Side-chain requirements of a minibinder for a FilR1 middle domain-containing protein

The starting design is an 83-residue minibinder that lays its second and third helices across strands and loops of its target, a methanogenesis regulatory protein FilR1 middle domain-containing protein from Lachnospiraceae. All structures and binding changes described here come from computation, not from experiment.

Target sequence: MISFSIENTKTFMAGLLKSSMFDDFEVRSFLVTTFTTFEIHCDYNSNFFTDVIEEEREKRKICLWKDIKNYAFDIIKGDKLPKSIKIIFCADRETMDSIYTNSSAMFMNVIFEEGKLKIITGFSPKEFTMDKTGEYEWDKYVKEFLHKNKIISTQE

Starting design: SPMLSDEEIQRRIRAARAKSRAAIGKPGITFEELIRALSDLDDALVALYPRAGPANRRILEALTRAVNAKMYRYKATGGEPLN

The two are predicted to dock like this:
Amino acid sequence: MISFSIENTKTFMAGLLKSSMFDDFEVRSFLVTTFTTFEIHCDYNSNFFTDVIEEEREKRKICLWKDIKNYAFDIIKGDKLPKSIKIIFCADRETMDSIYTNSSAMFMNVIFEEGKLKIITGFSPKEFTMDKTGEYEWDKYVKEFLHKNKIISTQE
Amino acid sequence: SPMLSDEEIQRRIRAARAKSRAAIGKPGITFEELIRALSDLDDALVALYPRAGPANRRILEALTRAVNAKMYRYKATGGEPLN
């Protein structure tokens, strides 16, 4: 696990809400507290699309950020920051296989609490192992991902 | 790393688990603090594994599986209680 402290909250929030930076990440949890608490359950309900023939949509189990980003923007927009943000991103299977094949989940958790914005990494192997190589490869990938997207951070 | 006696391994396992329980028991614990406490326990147990005899290696595997399962559940739910 690595925790990245984000230097500029406003710059990061623009990347989150107004760019494609996170568009292809699965959303495992969404919890935002403003004047009330907003929770989005991101299980993908493919049978909602009764008149659409699309095999890819039928196979999807979890919403991507691009599916809910506009609603998240409406919840968060305004002159006040939320009291808290907890968004649990997970890399998709294709991305995980390109990084480390013995992987069941690769987490990038966006946490805003106590006035501080952090990205917290997590790795879960497919088969149990004492070898932490997959965790280190994911942590390295996240560091490079933040740098490529011009997000200034301090590693803790 | 030099091998440790079964007694010393068991002592260090108890110490690491007690430290983790104390950290997790903090009132108003944050998501980051919770995950860090479990991650520190996992790191401590993994570091003991190559220094342990066969019986304690089986114990360390079981404990590490349980810690990893607990971390996964918290990460997957954003720290929400299960059920």

On the binder's second helix, Phe31 lies against the target's strands, Glu32 pairs with target Lys118, and Ile35, Arg36 and Ser39 surround target Met1. Further along, Asp42 and Asp43 form salt bridges with target Lys132. The third helix runs from the target loop bearing Phe128 and Met130 to the strand surface around target Phe107. Each candidate is made from the best design so far, and all mutations are in the binder.

The first candidate, Glu61Ile+Arg65Tyr, replaces two third-helix residues that rest against target Phe128. Versus the starting design, it is probably a much weaker binder. No reliable binding arrangement emerges, so neither the new contacts nor the share of each mutation can be judged.

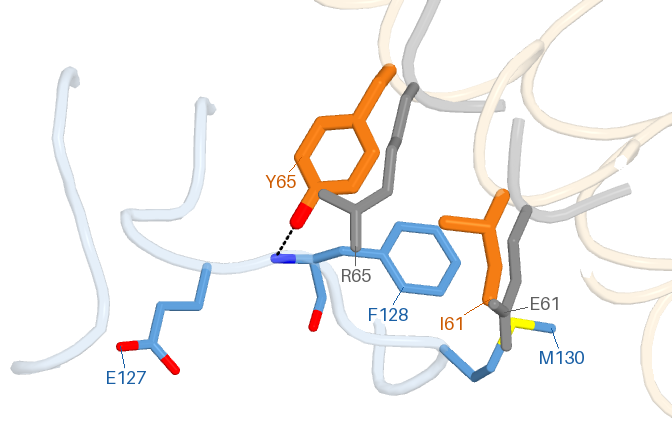
Glu61Ile+Arg65Tyr beside target Glu127, Phe128 and Met130, with old side chains in gray, new ones in orange and target residues in blue. Here and below, any dashes link polar atoms that lie close in one sampled model; the text goes by what most predictions agree on, which may be fewer bonds.

Arg65Met+Ala76Ser changes the same arginine and, further along the helix, an alanine touching target Phe107. According to the structural model, the pair greatly decreases binding. Met65 still meets target Phe128, but Ser76 only grazes the target. Losing the arginine's charge or placing a hydroxyl near a hydrophobic surface could each be responsible.

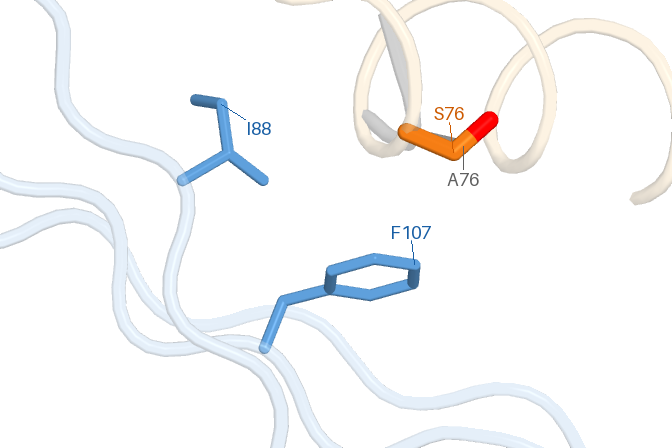
Ala76Ser near target Ile88 and Phe107.

Leu60Phe enlarges a third-helix residue that only brushes target Met130. Once it is introduced, the binder is predicted to become weaker. The ring hardly reaches target Phe128, while binder Thr64 loses target Met130 and binder Arg65 loses target Phe128. The bulk may disturb its neighbours' fit against this loop.

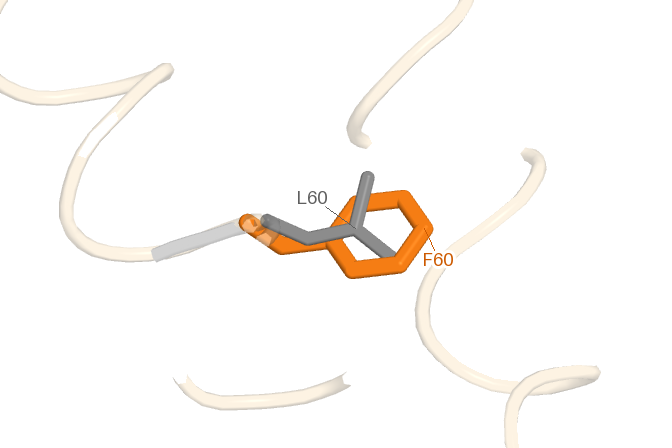
Leu60Phe, with the old binder laid onto the new pose and no target residue close enough to be drawn.

Arg36Leu removes a charge from the second helix, where the arginine lies against target Met1. The sequence containing it is expected to bind about as tightly as before. Leucine keeps the contact, suggesting that the methionine needs only a nonpolar surface beside it.

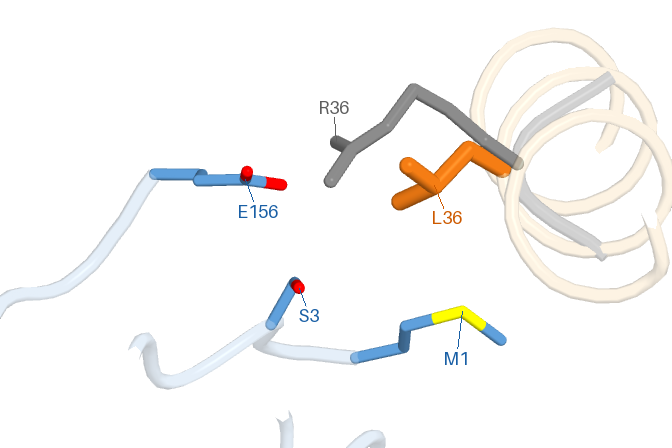
Arg36Leu with target Met1, Ser3 and Glu156.

Glu61Gln swaps the acid beside target Phe128 for an amide of similar shape. Versus the best design so far, this variant is probably a far weaker binder. Glutamine still touches the ring, so the contacts do not explain the loss. The negative charge may matter, although Glu61 shows no salt bridge to the target.

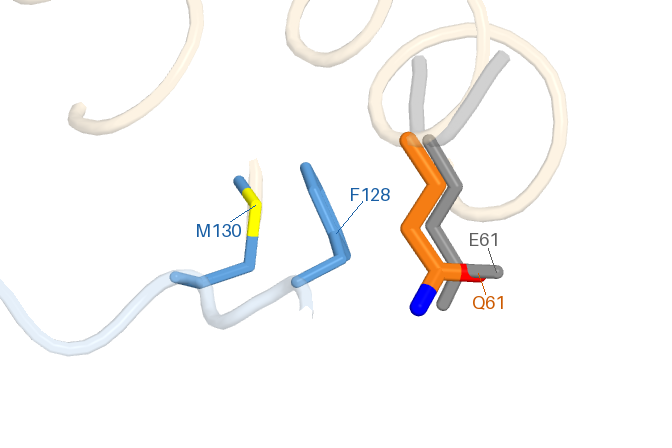
Glu61Gln with target Phe128 and Met130.

Arg36Tyr returns to the arginine beside target Met1. According to the structural model, it leaves binding essentially unaffected. Tyrosine retains that contact and adds a hydrogen bond to target Ser3, without evident gain. The position appears tolerant of quite different side chains.

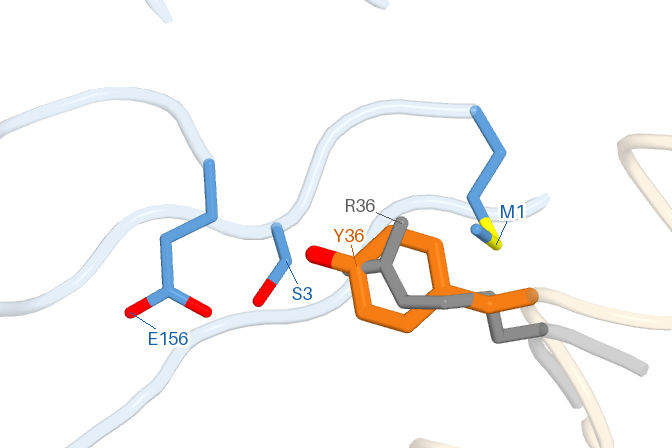
Arg36Tyr with target Met1, Ser3 and Glu156.

Phe31Gln replaces the second-helix ring that sits against target Lys86, Asn109, Ile111 and Ile120. With this mutation, the modelled binder becomes much weaker. Glutamine makes only a glancing contact with target Asn109. A flexible, polar side chain probably cannot cover the two isoleucines as the hydrophobic ring does.

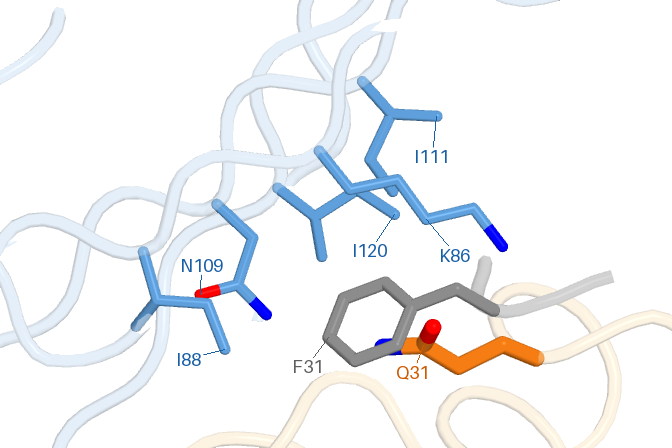
Phe31Gln with target Lys86, Ile88, Asn109, Ile111 and Ile120.

Arg36Met+Tyr72His alters the arginine at target Met1 and a third-helix tyrosine lying on target Ala105, Phe107 and Ser124. This sequence is predicted to bind more tightly and becomes the best design so far. Met36 keeps the methionine contact, while His72 stays on target Phe107 and gains a hydrogen bond to target Ser124. That bond is a plausible cause, but neither mutation is tested alone.

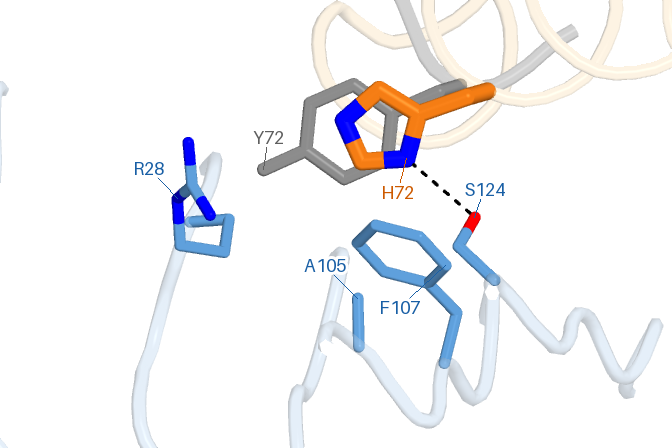
Tyr72His with target Arg28, Ala105, Phe107 and Ser124.

His72Phe exchanges that hydrogen-bonding ring for a nonpolar one. Versus the best design so far, the variant is probably a much weaker binder. Phenylalanine still touches target Phe107 and Ser124 but cannot bond to the serine. Since tyrosine also lacked this bond, the site seems to favor a compact ring with a well-placed polar atom.

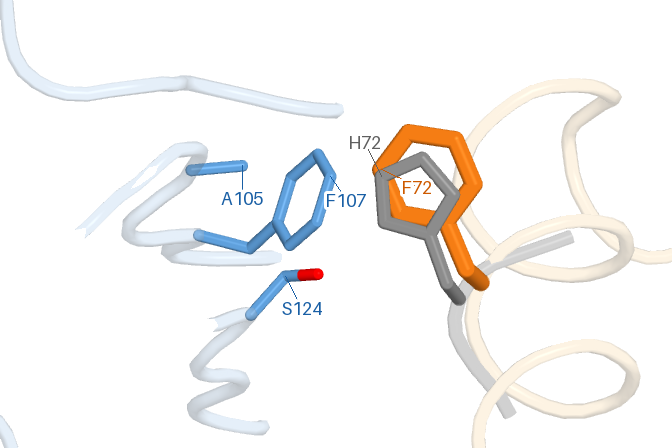
His72Phe with target Ala105, Phe107 and Ser124.

Glu61Arg reverses the charge of a residue that now touches both Phe128 and Met130 of the target. According to the structural model, it sharply decreases binding. Arginine keeps only the phenylalanine contact. Every candidate lacking Glu61 has fared badly, which points to a need for the acid, though its role remains unclear.

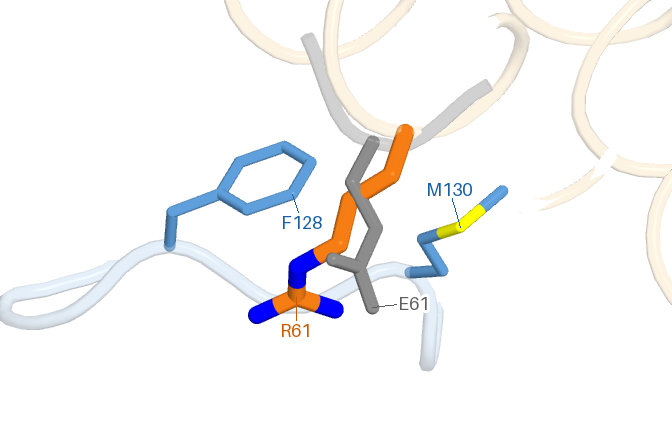
Glu61Arg with target Phe128 and Met130.

Gly78Asn adds a side chain in the loop after the third helix, where glycine makes a backbone hydrogen bond with target Lys86. Once it is introduced, the binder is predicted to become tighter, and the mutation is carried forward. In place of that bond, asparagine rests on target Ile88 and hydrogen-bonds to target Asn109. A small amide seems well matched to this partly polar surface.

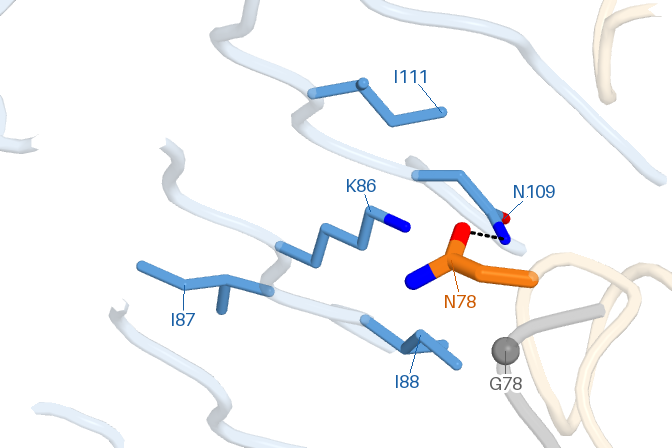
Gly78Asn with target Lys86, Ile88, Asn109 and Ile111.

Arg65Gln+Asn78Asp changes the arginine at target Phe128 and the asparagine at target Ile88 and Asn109. This sequence is expected to bind far more loosely. It has no dependable modelled pose. Placing a charge against the isoleucine may be costly, but the loss of Arg65 could equally be the cause.

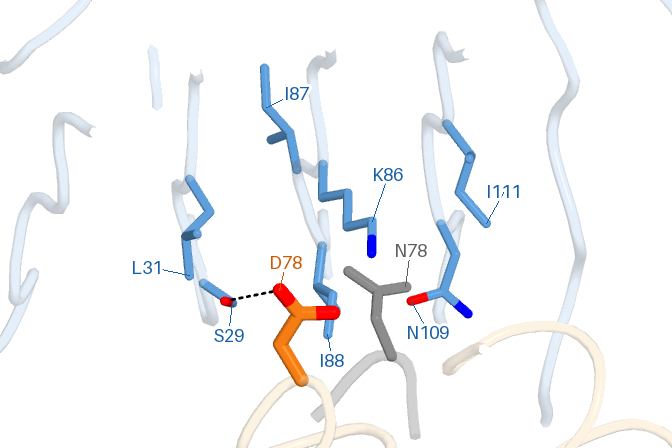
Asn78Asp near target Lys86, Ile88 and Asn109.

Asp42Tyr+Lys75Gln replaces an aspartate paired with target Lys132 and a third-helix lysine that touches target Phe107 and Gly122 and hydrogen-bonds to target Asn109 and Thr121. Versus the best design so far, it is probably a much weaker binder. The binder shifts, Tyr42 scarcely meets the target, and Gln75 settles against target Ile88, Phe107 and Asn109. The lost salt bridge may contribute, though the two effects cannot be separated.

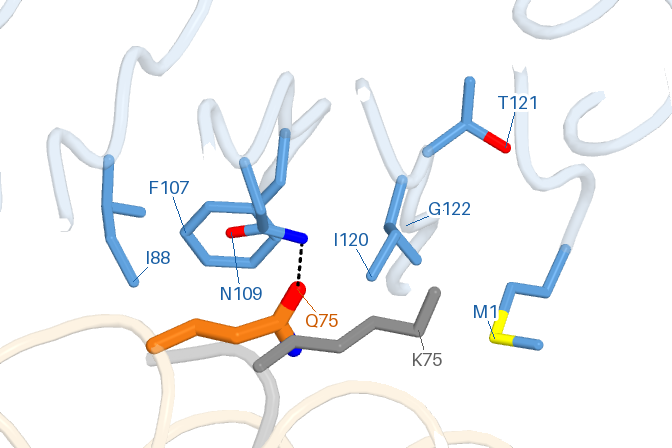
Lys75Gln with target Ile88, Phe107, Asn109, Thr121 and Gly122.

Phe31His puts a smaller, polar ring where phenylalanine covers target Asn109, Ile111 and Ile120. According to the structural model, it strongly decreases binding. Histidine holds no stable contact, and neighbouring binder Glu32 loses its bonds to target Ser3 and Lys118. Together with the glutamine result, this suggests that the site needs hydrophobic bulk, not merely a ring.

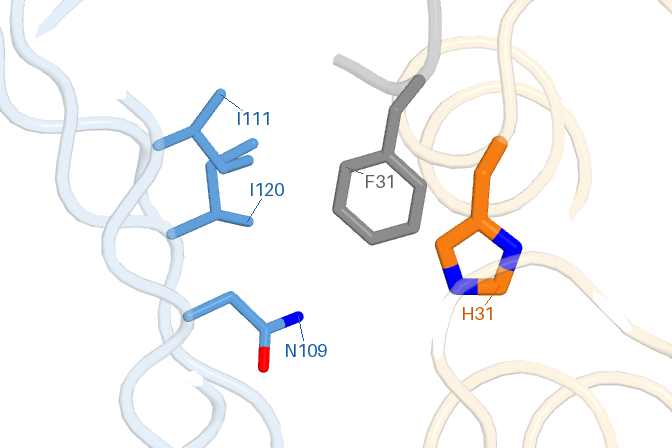
Phe31His with target Asn109, Ile111 and Ile120.

Lys75Tyr changes only the lysine lying across target Phe107 and Gly122. With this mutation, the modelled binder becomes tighter, giving a new best design so far. Tyrosine preserves those contacts and the hydrogen bonds to target Asn109 and the Thr121 backbone, and also lies against that threonine. A broad ring probably covers the flat surface by the glycine better than a flexible chain.

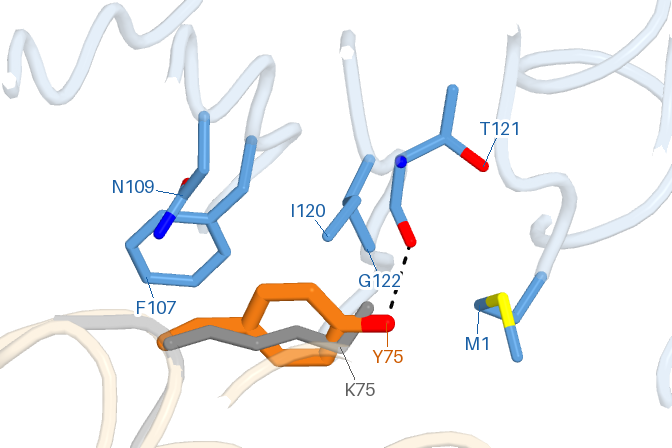
Lys75Tyr with target Phe107, Asn109, Thr121 and Gly122.

Ala76Val enlarges the adjacent alanine, now only in slight contact with target Ile88 and Phe107. The sequence containing it is predicted to bind with much the same tightness, so alanine stays. Valine meets target Phe107 more fully, but the added contact apparently contributes little.

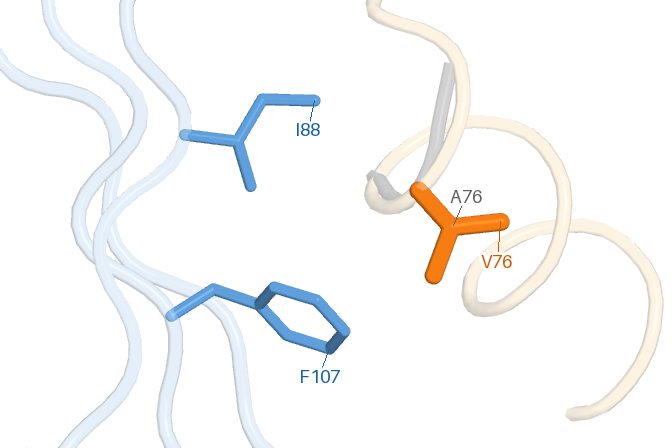
Ala76Val with target Ile88 and Phe107.

Glu32Trp+Asn78Val replaces the glutamate bonded to target Ser3 and Lys118 and the asparagine bonded to target Asn109. Versus the best design so far, this variant is probably a far weaker binder. The pose moves, with Trp32 taking over target Asn109, Ile111 and Ile120 from binder Phe31, while Val78 keeps only target Ile88. Both mutations remove polar bonds that may hold the binder in register.

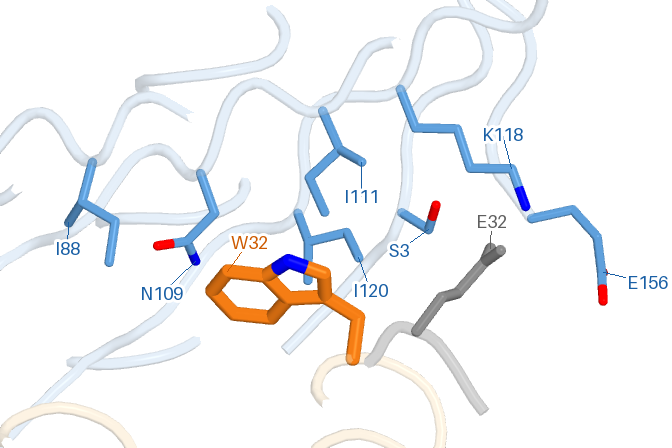
Glu32Trp with target Ser3, Asn109, Ile111, Lys118 and Ile120.

Ile35Trp enlarges a second-helix residue in contact with target Met1. According to the structural model, it greatly decreases binding. No trustworthy pose is found, so the cause is uncertain, but tryptophan may be too large for the space beside the methionine.

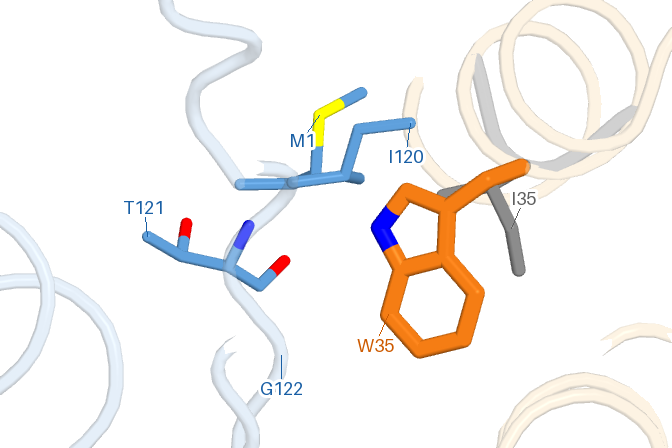
Ile35Trp near target Met1, Ile120, Thr121 and Gly122, with the variant laid onto the earlier design's pose.

The best design overall carries Arg36Met+Tyr72His+Lys75Tyr+Gly78Asn. It has a confidently modelled interface and is predicted to bind far better than the starting design.

Final design: SPMLSDEEIQRRIRAARAKSRAAIGKPGITFEELIMALSDLDDALVALYPRAGPANRRILEALTRAVNAKMHRYYATNGEPLN

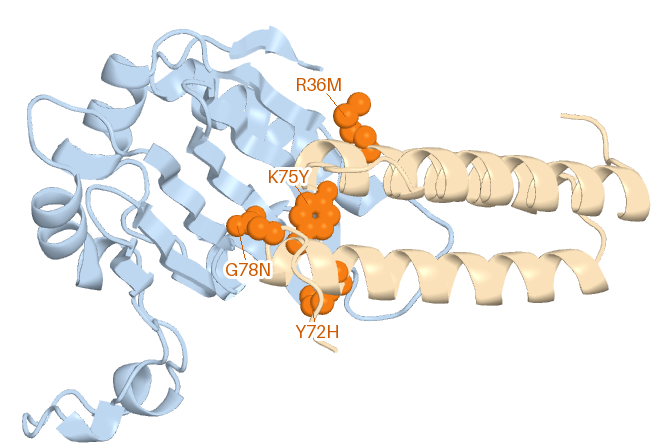
The whole final complex, with the target in pale blue, the binder in pale orange and side chains that differ from the start as orange spheres.

Against the target's strands, the predictions favor a hydrophobic ring at binder position 31, covering target Ile111 and Ile120, and side chains that combine close contact with a hydrogen bond: His72 at target Phe107 and Ser124, Tyr75 at target Thr121 and Gly122, and Asn78 at target Ile88 and Asn109. At the target's Phe128 loop they favor keeping binder Glu61. Binder Arg65, and the acids Glu32 and Asp42 that pair with target lysines, also seem worth keeping, although they are changed only alongside other mutations. Binder position 36 is permissive, and position 76 accepts alanine or valine. The predictions argue against polar residues at binder position 31, phenylalanine at 72, loss of the acid at 61, and larger aromatic side chains at 35 and 60.